Client: Which surface of the target, Protein yippee-like, does this 67-residue minibinder cover?

Target sequence: MMGTWITLRVFVWTMGRIFLDHIGGTRLFSCANCDTILTNRSELISTRFTGATGRAFLFNKVVNLQYSEVQDRVMLTGRHMVRDVSCKNCNSKLGWIYEFATEDSQRYKEGRVILERALVRESEGFEEHVPSDAS

Starting binder: EPALSLQQVEELAEGISTHGGYDEGEYKTLRRQARALLAAAPDDPKKRKRTRKALRRADAALAILDQ

Backbone model:
Amino acid sequence: MMGTWITLRVFVWTMGRIFLDHIGGTRLFSCANCDTILTNRSELISTRFTGATGRAFLFNKVVNLQYSEVQDRVMLTGRHMVRDVSCKNCNSKLGWIYEFATEDSQRYKEGRVILERALVRESEGFEEHVPSDAS
Amino acid sequence: EPALSLQQVEELAEGISTHGGYDEGEYKTLRRQARALLAAAPDDPKKRKRTRKALRRADAALAILDQ
């Protein structure tokens, strides 16, 4: 054990890096502060939410996030467990993720992310493939 | 839908200002519940004021969604 950690220490001089995930498509959403790409229009589930800054969007999949500790929120439709989400690159707050919902009618939110419209930027993006029949 | 107490209505309305996180249907339900509390005509002016505050928050959120 002692010799193993000494050998590993000598060879572990990797640069500290923030590895960003890729997500393509058209109509991209990025962090308003640093332009890190977060998601796209095809992942958008609903625009009929609000957050602290106004309108908020519910997405199926969002990348390049950091997560806070879990919090309980009391909502009209029962208790939810959520985490605040922030930009992985610049730490700006962006919204929250639904981890758990007590009521069956609300479980569609679990694993899905709210991004507040004011905290993200929409752009055209690049068409990386020919759209098939989806959204 | 179950009837909500004034305290429950207030807690939900306070969540709007702190974090948000409600969808349109939840705001419409909150509006209905606050209106039902006002229609019950509580004698306490402080309770009426608290209920109207919650109603204004629900209405403001719905107005955002109508834009």

Consultant: It covers a patch made mostly of loops. One target stretch runs from Arg48 to Arg55, another presents hydrophobic Met75 and Leu76, and Tyr98 and Lys109 lie nearby. The structures and effects discussed here are a structural model's predictions, plausible but untested by experiment. Each design is compared with the template, meaning the best sequence so far.

Client: What does G21S+E24D do to the starting binder?

Consultant: The predicted effect is negative. Binder Gly21 makes backbone hydrogen bonds to target Thr50 and Tyr98, while binder Glu24 forms a salt bridge with target Arg48. The variant has no reliable placement. Serine may restrict the loop, or the shorter aspartate may reach the arginine poorly.

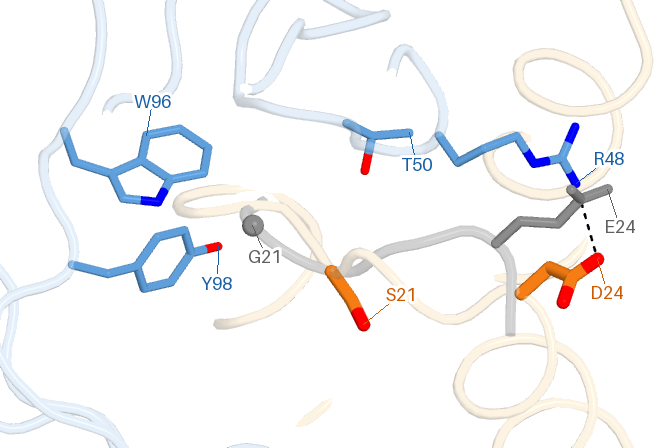
G21S+E24D beside target Arg48, Thr50 and Tyr98, with old side chains gray, new ones orange and target residues blue. These views use one predicted model apiece and draw its polar contacts as dashes; only those that persist from model to model count as bonds in the text.

Client: How about H19D+L65D?

Consultant: It scores far below the template. Binder His19 rests against target Arg73, and binder Leu65 against target Arg48, Phe49, Thr50 and Arg55. With the aspartates, the complex becomes uncertain. Burying a charge in place of leucine could be costly, though either substitution may be responsible.

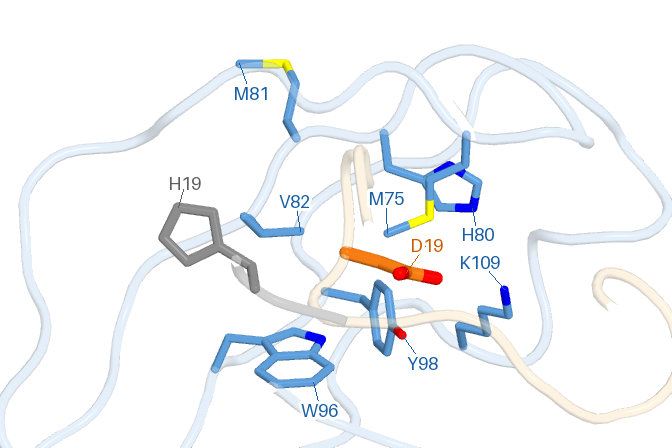
H19D overlaid on the template's pose, near target Met75, Trp96 and Tyr98.

Client: And Y27Q+D66E?

Consultant: The predicted effect is strongly negative. Binder Tyr27 touches and hydrogen-bonds to target Thr50, whereas binder Asp66 only grazes target Arg48 and Arg55. No dependable arrangement emerges for the variant, and the old contacts alone do not explain so large a drop.

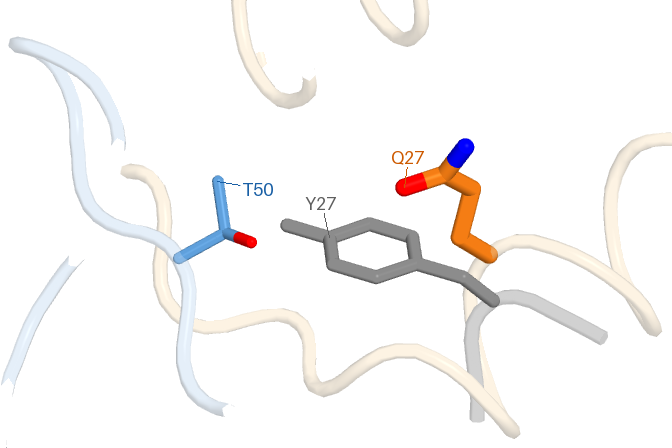
Y27Q next to target Thr50.

Client: What happens with L30F+L65Y?

Consultant: This design falls far below the template. Binder Leu30 hardly reaches target Leu76, but binder Leu65 is already nestled against the target loop around Phe49. The aromatic rings may be too bulky for the interface or the binder's own fold; their contacts cannot be assigned.

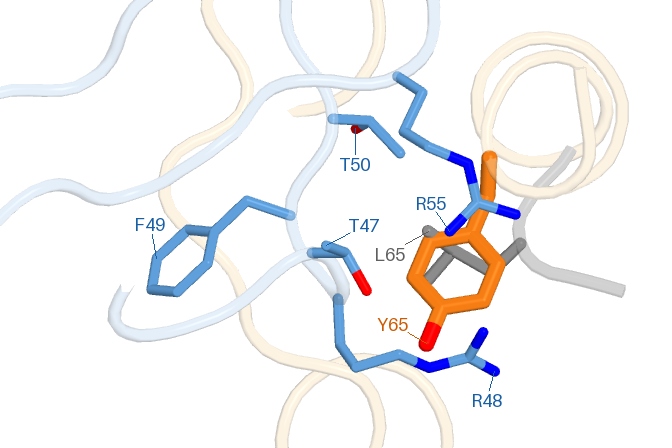
L65Y superimposed on the template's pose, with target Arg48, Phe49, Thr50 and Arg55.

Client: What is the effect of Y22V+I64A?

Consultant: It is predicted to be negative. Binder Tyr22 lies against target Met75, and binder Ile64 against target Gly54 and Arg55. Both substitutions shrink side chains that make contact, which may be why the model cannot place this design with confidence.

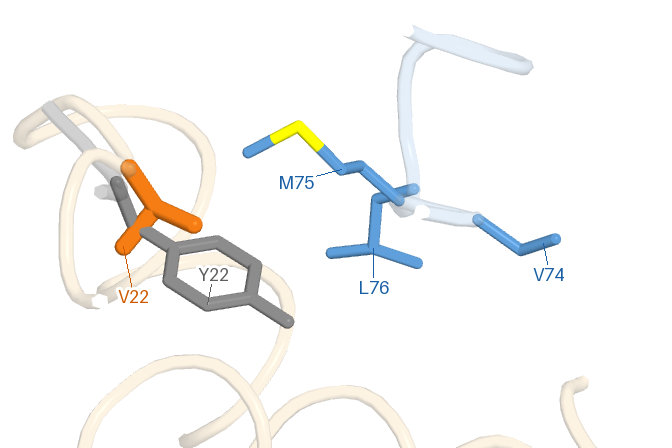
Y22V near target Val74, Met75 and Leu76.

Client: Where does E24R+L65F land?

Consultant: Below the template. Arginine replaces the binder glutamate paired with target Arg48, presumably turning attraction into repulsion, while phenylalanine puts a rigid ring where binder Leu65 sits. The resulting geometry is unreliable, and the two effects cannot be separated.

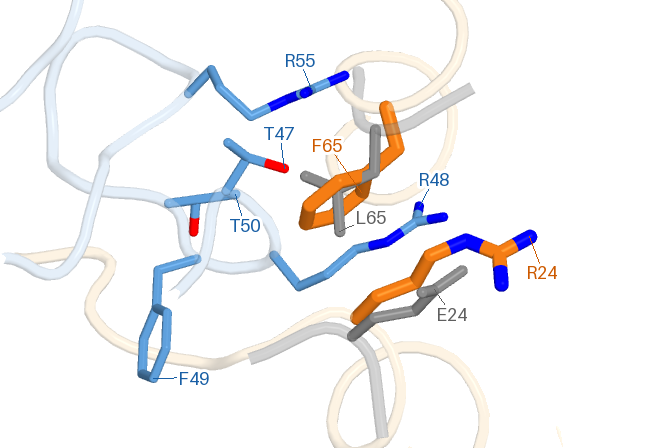
E24R+L65F beside target Arg48, Phe49 and Arg55.

Client: What about Y22D+Y27V?

Consultant: It scores above the starting binder and becomes the template. Binder Asp22 keeps the tyrosine's backbone hydrogen bond to target Thr50 and its contact with Met75. It also touches target Phe49, hydrogen-bonds to Tyr98 and forms a salt bridge with Lys109. Binder Val27 has no lasting target contact, but binder Gly21 gains a hydrogen bond to target Thr50, and binder Glu26 one to the backbone of target Leu76. A carboxylate suits a site offering a hydroxyl and a positive charge, although neither substitution is tested alone.

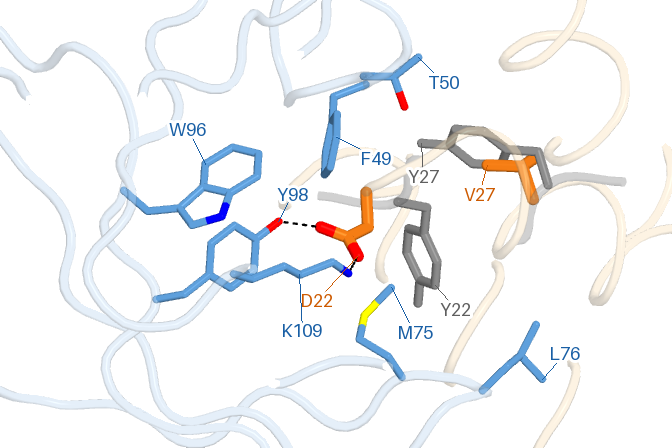
Y22D+Y27V with target Phe49, Thr50, Met75, Tyr98 and Lys109.

Client: How does D23P fare on that template?

Consultant: Its predicted effect is strongly negative. Binder Asp23 leans on target Phe49 and pairs with target Lys109; with proline, no convincing complex appears. Proline removes the backbone NH and restricts rotation, so it may distort the binder loop.

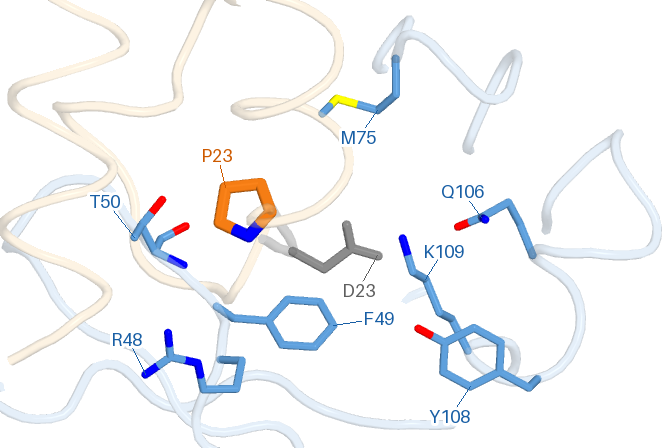
D23P laid onto the template's pose, near target Phe49, Gln106 and Lys109.

Client: And H19F?

Consultant: It scores far below the template. Like histidine, binder Phe19 keeps the backbone hydrogen bond with target Ala52 and the contact with target Arg73. Binder Glu26 loses its bond to the backbone of target Leu76, which hardly explains the size of the drop. Histidine's polarity may matter here.

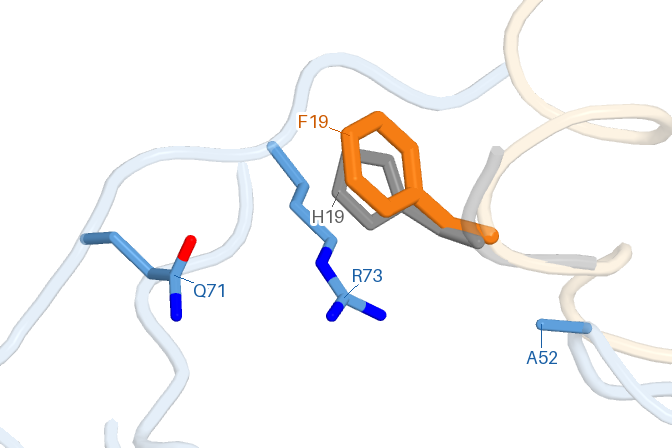
H19F beside target Ala52, Gln71 and Arg73.

Client: What comes of D23V+E24W?

Consultant: A large negative effect is predicted. Binder Asp23 and Glu24 form salt bridges with target Lys109 and Arg48, respectively. Their replacements leave the binder's position unresolved, perhaps because two hydrophobic groups, one very bulky, suit this charged surface poorly.

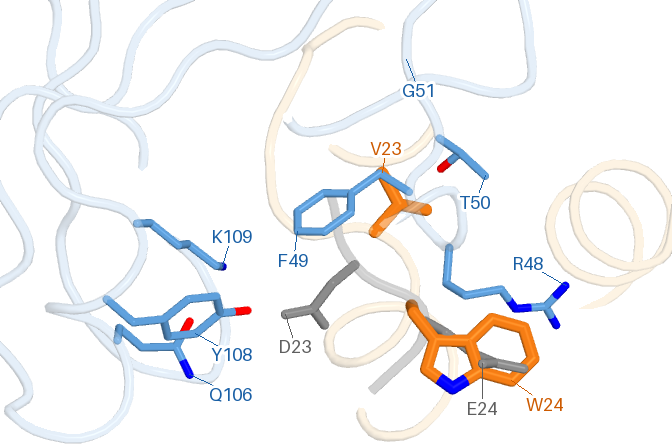
D23V+E24W overlaid on the template's pose, with target Arg48, Phe49 and Lys109.

Client: How does D22V+I64A compare?

Consultant: It ranks far below the template, with no trustworthy placement. Valine cannot reproduce binder Asp22's polar bonds to target Tyr98 and Lys109, and alanine offers target Gly54 and Arg55 less surface than isoleucine. The same two replacement residues cost less in the starting binder, consistent with aspartate contributing more than tyrosine.

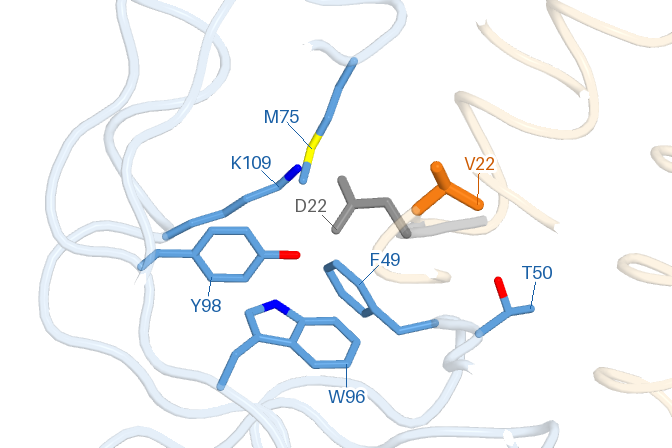
D22V among target Phe49, Thr50, Tyr98 and Lys109.

Client: What about G21R+D23N?

Consultant: The predicted effect is sharply negative. Binder Gly21 holds target Thr50 through its backbone, and arginine may not fit such a close approach. Asparagine also removes binder Asp23's charge near target Lys109. The new contacts are too uncertain to show which matters.

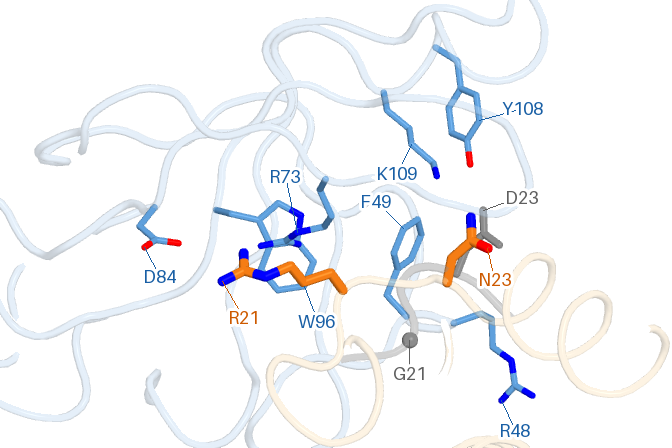
G21R+D23N superimposed on the template's pose, near target Phe49, Arg73, Trp96 and Lys109.

Client: And D23K alone?

Consultant: That scores far below the template and lacks a well-defined bound position. Lysine puts a long, positive side chain where binder Asp23 pairs with target Lys109, so repulsion is a plausible cause.

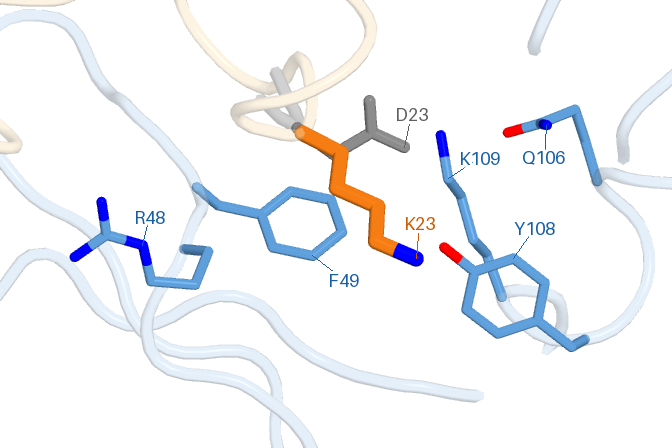
D23K near target Phe49, Tyr108 and Lys109.

Client: What does D23T do?

Consultant: The predicted effect is positive, so D23T joins Y22D+Y27V in the template. Binder Thr23 stays against target Phe49 but gives up the salt bridge to Lys109, so a negative charge is dispensable here. Binder Asp22 adds a backbone hydrogen bond to target Thr50. Target Arg55 gains a salt bridge with binder Glu24 and contact with binder Leu65, while losing its links to binder Ile64. Binder Glu26 also loses a bond to the backbone of target Thr77. A small, neutral, polar residue may let the loop settle better than aspartate, proline or lysine does.

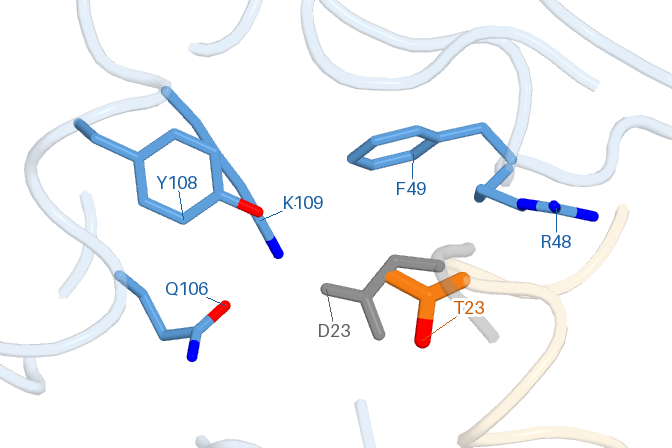
D23T near target Phe49, Tyr108 and Lys109.

Client: How about T18E?

Consultant: It scores above the template and is carried forward. Binder position 18 only brushes target Ala52, before and after, while binder Glu11 gains contact with target Val74. Direct contacts offer little explanation, but glutamate favors helices more than threonine does and may steady the first helix.

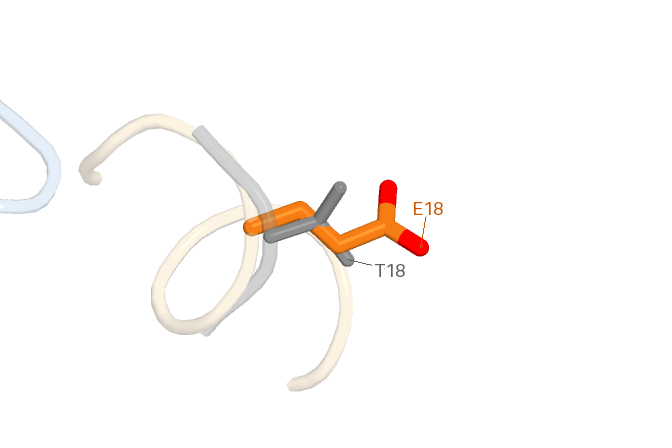
T18E, with no target residue close enough to be drawn.

Client: And G21H?

Consultant: The predicted effect is strongly negative. Binder Gly21 hydrogen-bonds through its backbone to target Thr50, and the histidine variant cannot be placed reliably. This single substitution, alongside the paired designs carrying serine or arginine here, suggests that the loop needs glycine's small size or backbone freedom.

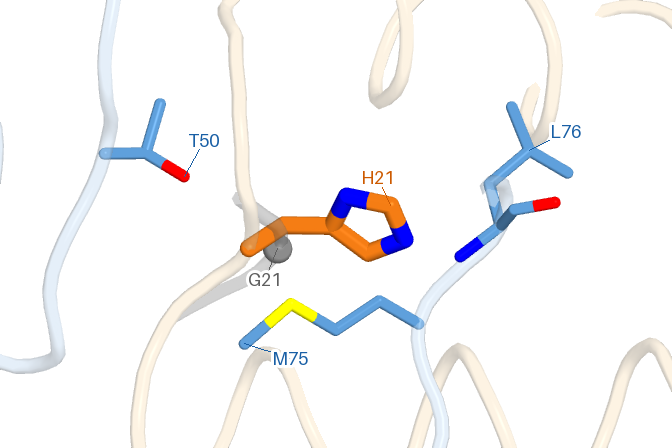
G21H beside target Thr50, Met75 and Leu76.

Client: Which design is best overall?

Consultant: The one carrying T18E+Y22D+D23T+Y27V, which scores far above the starting binder and has a confidently predicted interface.

Its sequence is: EPALSLQQVEELAEGISEHGGDTEGEVKTLRRQARALLAAAPDDPKKRKRTRKALRRADAALAILDQ

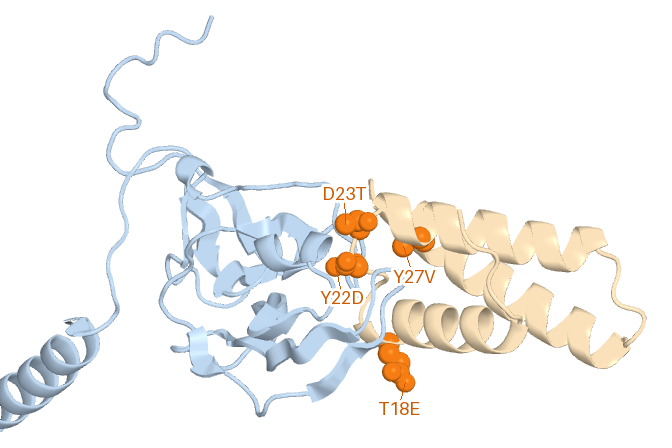
The whole final complex, with the target pale blue, the binder pale orange and the side chains of T18E+Y22D+D23T+Y27V as orange spheres.

Client: So what does this target want from a binder?

Consultant: The predictions favor a binder whose residues 19 to 24 make backbone hydrogen bonds with target Arg48, Thr50 and Ala52. Within that binder stretch, they favor histidine at 19, glycine at 21, aspartate at 22 facing target Tyr98 and Lys109, and threonine at 23 against target Phe49. Binder Glu24 supplies a negative charge for target Arg55.

On one flank, binder Leu12, Glu26 and Thr29 cover the target loop around Leu76, though they are never varied. On the other, aliphatic binder Ile64 and Leu65 cover the area around target Gly54. With little direct contact, glutamate is favored at binder position 18, and valine is acceptable at 27 alongside Asp22.

In the binder, the predictions argue against phenylalanine at 19, a side chain at 21, and proline or lysine at 23. They also discourage valine at 22, replacing Glu24, shrinking Ile64, and making Leu65 charged or aromatic, although that evidence comes only from paired substitutions.